# Nanobody changes at the interface with an Actibacterium atlanticum HPt domain-containing protein

The target was an HPt domain-containing protein from Actibacterium atlanticum.

Target sequence: MLWLEDEPLHLDPERMAGFYVDLGEAQAQVAMARSMSALRRKLGRAAMHNANENWNSLARTARSIATIADPLGLSSLSAVARDVARTAEAEDHVALAATMARLERVSDRSFKMMSQMQHF

Starting nanobody, numbered sequentially: QVQLQESGGGLVQAGGSLRLSCAASEHTGRILVMGWFRQAPGKEREFVAAIFTQFGSTYYADSVKGRFTISRDNAKRTQYLQMSSLKPEDTAVYYCAAIVRFRSRRWRESFTYWGQGTQVTVSS

A model of the two together, with the target as the first chain:
């Protein structure tokens, strides 16, 4: 059973396609790069807030991650970011630790795959 | 603009495995999605699997989930379809396909580059 370490990154392919159709290929690539940069910064802030036990700031940052990820079709990232926000707001620290671990795995896969695609 | 070449088809017994390959030409523009379709005699071409190159996300037809795996080798500009637990119903010509630009929110409508096809025959 290998599915725990290699949770598949799920995209909403119709949202992804819509993003490209609405902006055109060149502008969509630029906007994607800018959004991924913003996501990297906010994921770093979320990790800092979690380490400092700033639960309200963590929840707010996680909701912001979901808001950026949704229109790009990054549905796994958006869903797990919402779970982080929910568990942080509920002060369910056991569930929060699990959802933060999931967020880190999903984000690491997303950014690793983006780096590999730049070589295509 | 994009040239796709399939290989790896052949005759295999039910329950067996086969790996299809699809190489994309070096002069292609950016490929956003690589995919496989298949067509059995007298039937419409149907979607089998796809991989989104930006994030490596994979999608499968229900009929092949758990049996087929799509993957890529970025260094070789090649994608693979690993087929396992093959059934006679999988007998078809398999086509590699690519999206270089989304033309519709129904993303599957944007496959505009196609290979020549490779025959897969699964005997009882």
């Amino acid at each position: 059973m290998l599915w725990l370490e290699d949770e598949p990154l799920h995209l909403d392919p119709e949202r992804m396609a819509g993003f490209y159709v609405d902006l055109g290929e060149a502008q969509a690539q630029v906007a994607m790069a800018r959004s991924m940069s913003a996501l990297r910064r906010k994921l770093g802030r979320a990790a800092m807030h979690n380490a400092n036990e700033n639960w309200n700031s963590l929840a707010r940052t996680a909701r912001s991650i979901a808001t950026i990820a949704d229109p790009l079709g990054l549905s796994s990232l958006s869903a797990v970011a919402r779970d982080v926000a929910r568990t942080a707001e509920a002060e369910d620290h056991v569930a929060l630790a699990a959802t933060m671990a999931r967020l880190e795995r999903v984000s690491d896969r997303s950014f690793k795959m983006m780096s590999q695609m730049q070589h295509f | 603009q994009v040239q796709l070449q399939e290989s790896g088809g052949g005759l295999v017994q039910a329950g067996g495995s086969l790996r299809l390959s699809c190489a994309a030409s070096e002069h292609t523009g950016r490929i956003l999605v690589m995919g496989w379709f298949r067509q059995a005699p007298g039937k419409e071409r149907e979607f089998v699997a796809a991989i989104f190159t930006q994030f490596g996300s994979t999608y499968y037809a229900d009929s092949v989930k758990g049996r087929f795996t799509i993957s890529r080798d970025n260094a070789k500009r090649t994608q693979y379809l690993q087929m396992s637990s093959l059934k006679p119903e999988d007998t078809a010509v398999y086509y590699c396909a690519a999206i270089v630009r989304f033309r519709s929110r129904r993303w599957r409508e944007s496959f505009t580059y196609w290979g020549q096809g490779t025959q897969v025959t699964v005997s009882s």

All structures and binding outcomes described here were computed rather than measured.

## CDR2 and CDR3 against the target helices

Step 1. For Q54I+R105G, the predicted effect on binding was a large decrease from the parent (the best design so far, initially the starting nanobody). Binder Q54 had packed against target M117, while R105 had touched target G18 and formed a salt bridge with D22. The variant had no reliable pose, but glycine cannot supply that charge pair, a plausible cost.

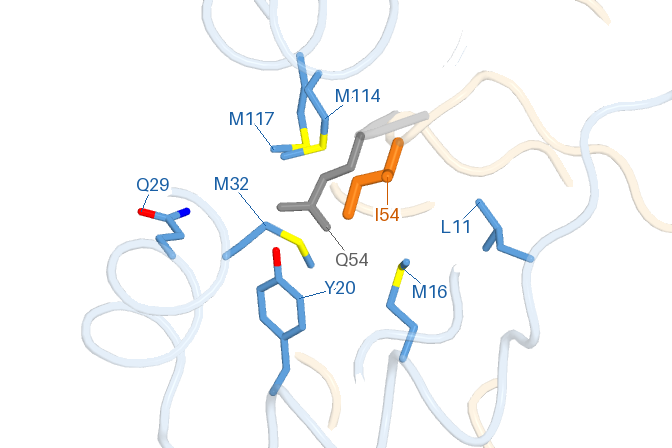
Q54I near target M16, Y20 and M117, with the old side chain gray, the new one orange and target residues blue. The close-ups each come from a single predicted structure, whose polar contacts are dashed; the text goes by what most predictions agree on, which may be fewer bonds.

Step 2. The F52W+S57V+S104G variant was dropped, with far worse predicted binding and no dependable placement. Binder F52 had rested on target L11 and P13, and S104 had grazed target A17 and V21. S57 had hydrogen-bonded to the target L9 backbone, which a valine side chain cannot do.

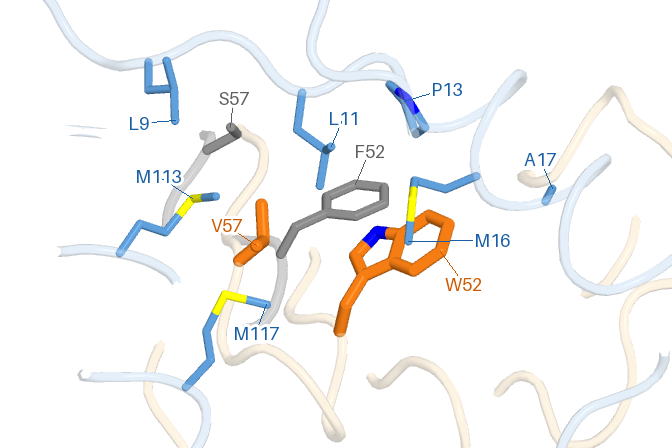
F52W and S57V near target L9, L11 and P13.

Step 3. Predicted binding by F55Y+R101N+F102Y trailed the parent's by far, and the pose was uncertain. Binder F55 had nestled among target L9, L11, M16, M36, L74 and M114, and F102 against target A17 and Y20; R101 had only brushed target E25. The added hydroxyls may have suited these largely nonpolar sites poorly.

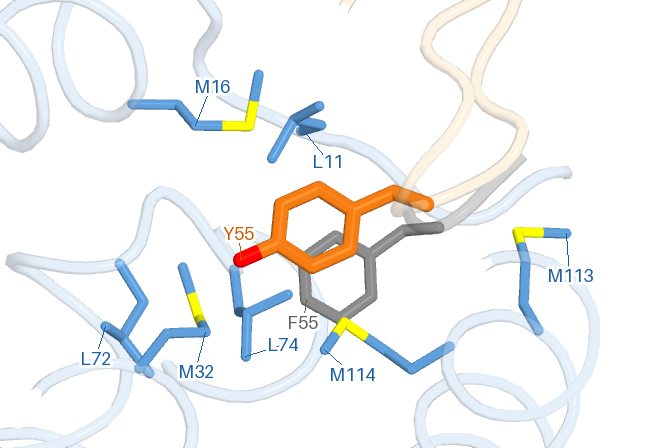
F55Y among target L11, M16, L74 and M114.

Step 4. Carrying F52W+F55G, the binder was predicted to bind like the parent, which was retained. W52 added target M16 to L11 and P13, whereas G55 surrendered the ring's extensive packing. In a shifted pose, binder Q54 moved from target M117 to M113 and Q116, W107 gained target E14, and R77 lost target F120. The gains may have offset the losses.

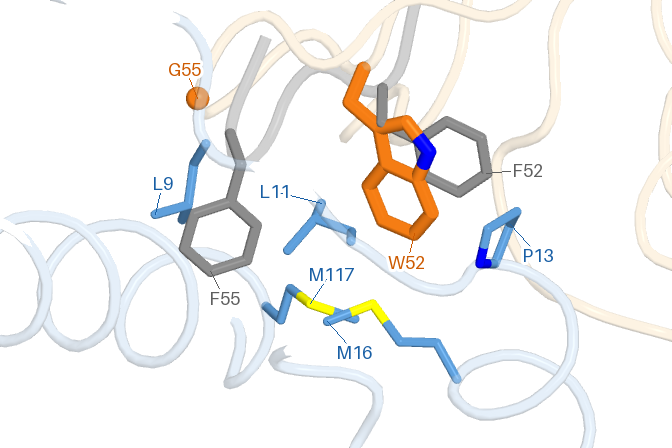
F52W and F55G near target L9, L11 and M16, with the old binder laid onto the new pose.

Step 5. Here R30K+F102M+R105S sharply lowered predicted binding and left no credible pose. Binder R30 had only skimmed the target, so losing the ring against target Y20 or the charge opposite D22 seemed the likelier cause.

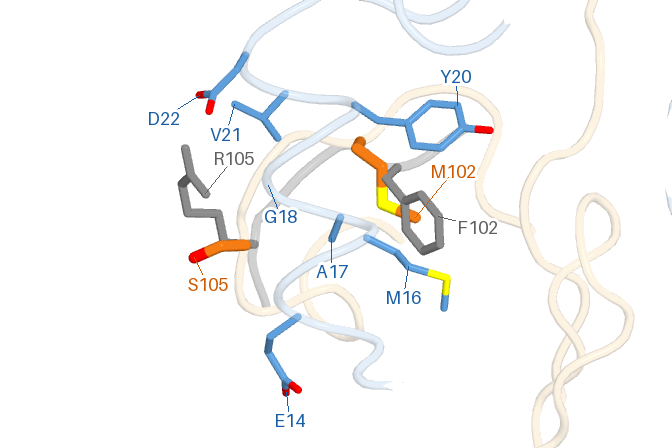
F102M and R105S near target A17, Y20 and D22.

Step 6. The F52W+Q54I variant showed poorer predicted binding. Both positions kept their contacts and gained target M16, and I54 also reached target Y20. The contacts did not explain the decline: more hydrophobic packing was not automatically better.

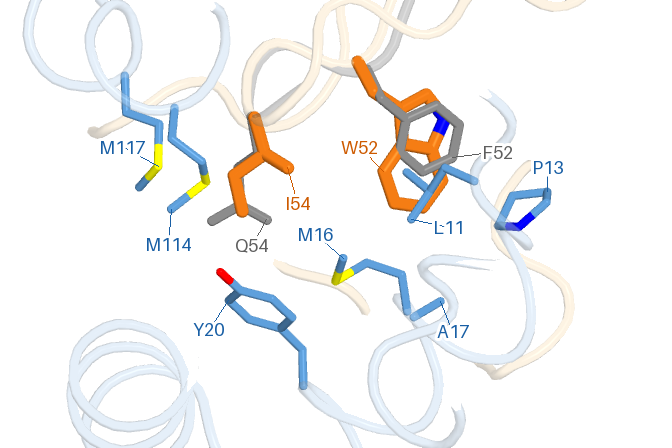
F52W and Q54I near target L11, M16, Y20 and M117.

## The CDR3 edge and neighboring CDR2 contacts

Step 7. For V100A+R103Y, the computed effect on binding was negligible, and the parent stayed. Before and after, binder position 100 merely grazed target E25, and position 103 target V21, consistent with a tolerant periphery.

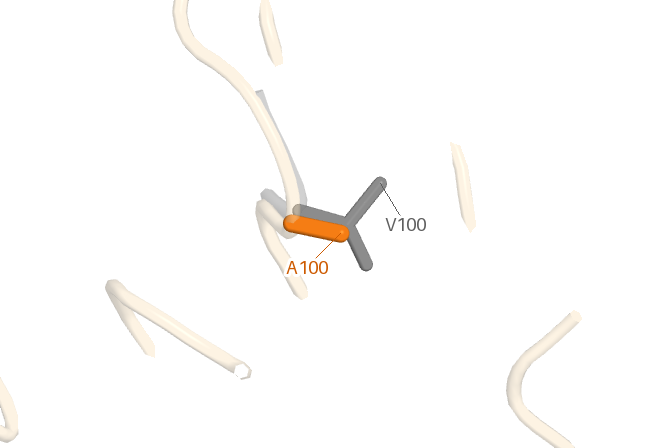
V100A, with no target residue close enough to be drawn.

Step 8. The Y59L+W107F variant was discarded, being predicted to bind far worse, with no trustworthy pose. Both original rings had pressed on target P13, and binder Y59 had hydrogen-bonded to the target L11 backbone. Aromatic faces pack well against proline, so less ring surface or the missing hydroxyl may have mattered.

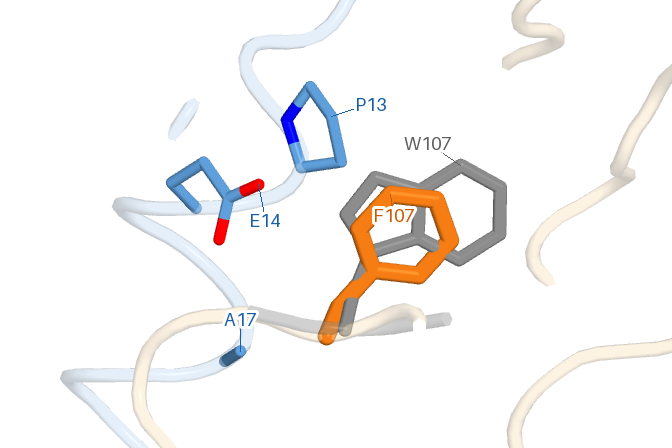
W107F beside target P13, E14 and A17.

Step 9. Modelled binding by Q54I+R105G+E109D fell far behind the parent's, and the pose was unresolved. Binder E109 had made no steady target contact, and shortening it did not rescue the changes from step 1.

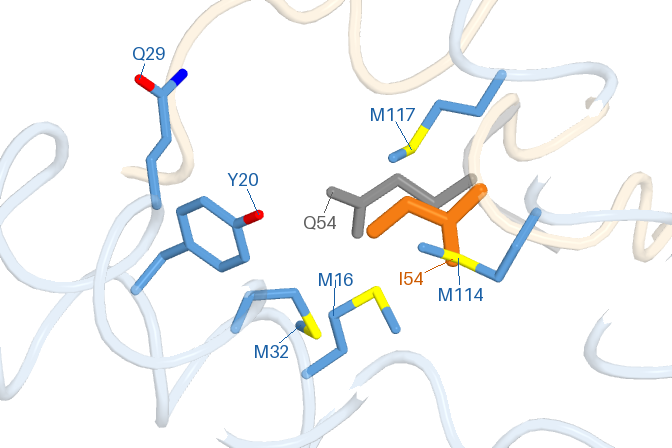
Q54I near target M16, Y20 and M117.

Step 10. Carrying R105L+W107L, the binder was expected to bind far worse than the parent and could not be placed reliably. Leucine offered neither a charge for target D22 nor an aromatic face for target P13, and either loss could have contributed.

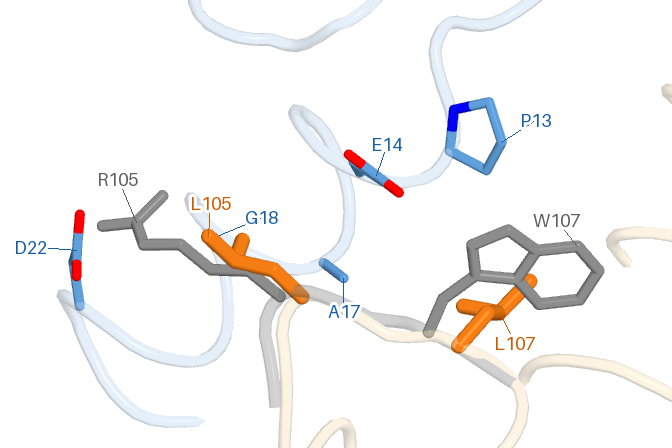
R105L and W107L near target P13, G18 and D22, with the variant laid onto the parent's pose.

Step 11. Here T53E+S104L greatly reduced predicted binding, giving no convincing pose. Binder T53 had lightly touched target M117, and S104 target A17 and V21. Such slight contacts did not explain the result, although larger side chains may have lacked room.

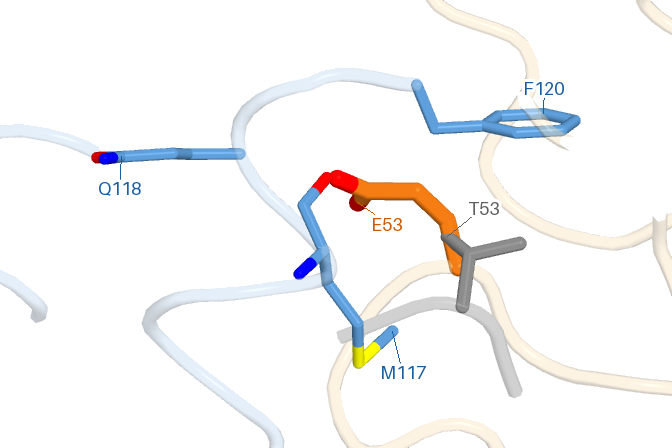
T53E near target M117, Q118 and F120.

## CDR2 and the target methionines

Step 12. The Q54F+F55A+G56N variant showed better predicted binding and became the parent. Binder F54 packed against target M16 and M113 as well as M117. A55 traded the former ring's contacts for target M113, while N56 lost glycine's faint touch there. The pose shifted, target F120 passed from binder R77 to R30, and W107 gained target E14. Flexible methionines accommodate aromatic rings well, so moving the ring plausibly helped, although no change was isolated.

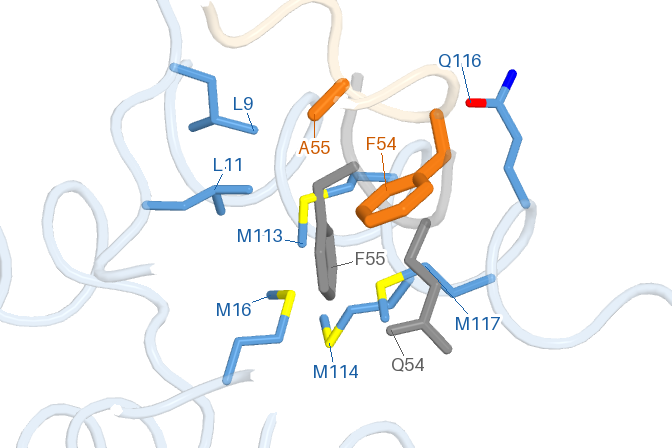
Q54F and F55A near target M16, M113 and M117.

Step 13. For F54I+Y59E+R105K, the predicted effect on binding was a decrease. I54 exchanged target M113 for M32, E59 lost the hydrogen bond to the target L11 backbone, and K105 lost the bridge to target D22 despite remaining positive. The shifted pose let binder R30 bond to target Q29 and N56 meet target M113, apparently without compensating.

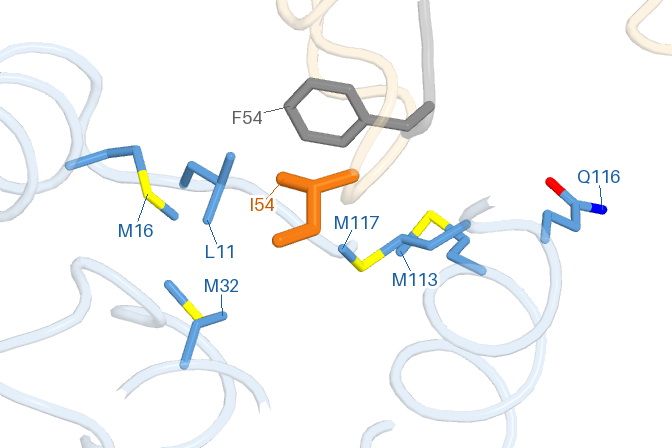
F54I among target M16, M32, M113 and M117.

Step 14. The F54Y+F102L+R103Y variant was dropped for weaker predicted binding. Y54 kept target M113 and gained Q116 but left M16 and M117; L102 exchanged target Y20 for M16; Y103 remained marginal. Binder R30 also lost target F120. These losses seemingly outweighed a new backbone hydrogen bond from A55 to target L9 and a salt bridge from R101 to target E25.

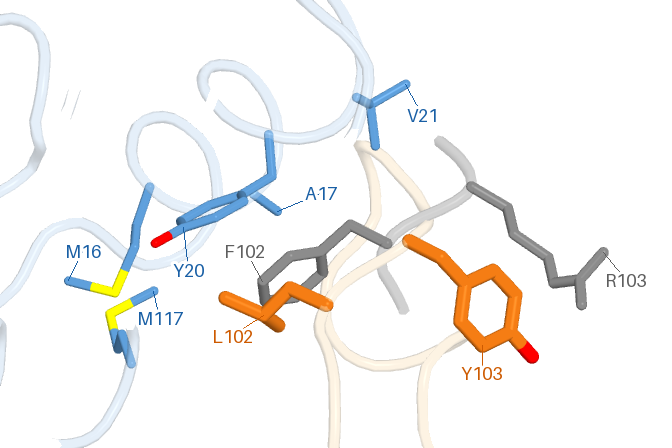
F102L and R103Y near target M16, A17, Y20 and V21.

## The target loops and flanking contacts

Step 15. Predicted binding by L32I+S57D far surpassed the parent's, and both changes were carried forward. Binder L32 had no steady contact in the parent, whereas I32 packed against target M117. S57 had bonded to the target L9 backbone and touched L11; D57 instead hydrogen-bonded to target H10 and the L11 backbone. A carboxylate can accept bonds from both histidine and a backbone amide, which may explain the fit.

Elsewhere, binder A55 paired backbone to backbone with target L9, F102 gained target M16, and R30 traded target F120 for a bond to the Q116 backbone. Neither change was tested alone.

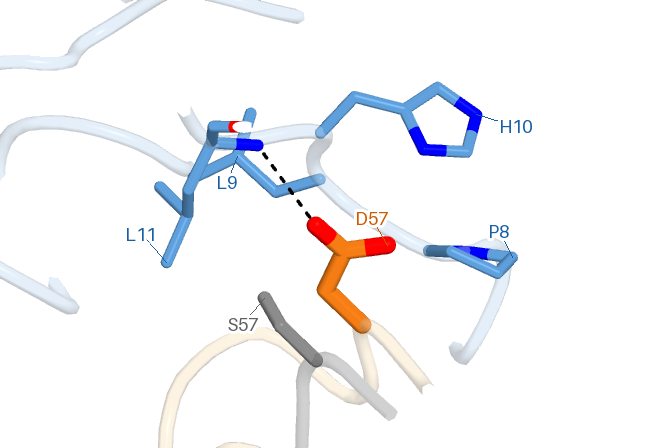
S57D beside target P8, L9, H10 and L11.

Step 16. Carrying F52Y+S104D, the binder was predicted to bind far worse than the parent and lacked a reliable pose. Binder F52 had lain against target L11 and P13, and S104 had brushed target A17 and V21. A hydroxyl or a charge beside these nonpolar residues may have been costly to strip of water.

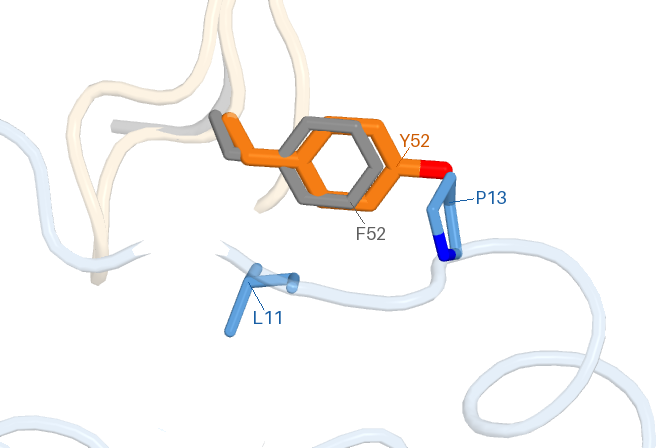
F52Y near target L11 and P13, with the variant laid onto the parent's pose.

Step 17. Here R30N+N56S lowered predicted binding greatly. Binder R30 had bonded to the target Q116 backbone and leaned on H119, whereas N30 only packed against target F120. N56 had by now acquired a bond to the target D6 backbone, but S56 made no steady contact. The shorter side chains probably could not reach these backbone partners.

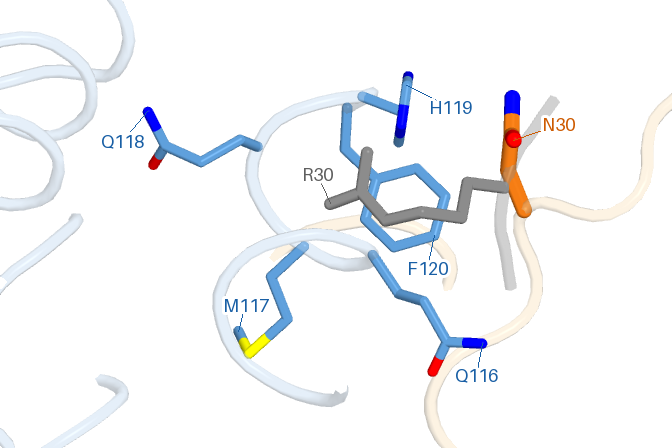
R30N near target Q116, H119 and F120.

## The whole interface

The best design came from step 15. It carried L32I+Q54F+F55A+G56N+S57D and was predicted to bind far better than the start, with a confidently modelled interface.

Final sequence: QVQLQESGGGLVQAGGSLRLSCAASEHTGRIIVMGWFRQAPGKEREFVAAIFTFANDTYYADSVKGRFTISRDNAKRTQYLQMSSLKPEDTAVYYCAAIVRFRSRRWRESFTYWGQGTQVTVSS

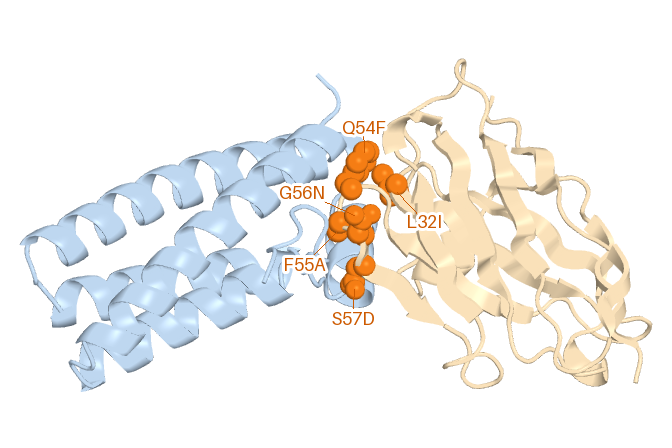
The final complex, with the target pale blue, the binder pale orange and side chains differing from the start as orange spheres.

Because changes always came in groups, preferences at single positions remained inferences. The predictions favored aromatic binder residues on the target's nonpolar surfaces: F54 on M113 and M117, F52 on L11 and P13, F102 on M16, A17 and Y20, and Y59 and W107 around P13. A small A55 beside F54 and an aliphatic I32 against target M117 completed the packing.

They also favored hydrogen bonds to the target's D6–L11 loop, made by the binder's A55 backbone and by N56, D57 and Y59. Long arginines suited both flanks, with R30 reaching the target Q116 backbone and R105 pairing with target D22.

The predictions disfavored variants that replaced either arginine, removed or shrank the rings at binder positions 59, 102 or 107, put tyrosine in place of an interface phenylalanine, placed isoleucine at 54, or altered S104. Conservative-looking changes were not reliably safe, and extra contacts alone did not ensure better predicted binding.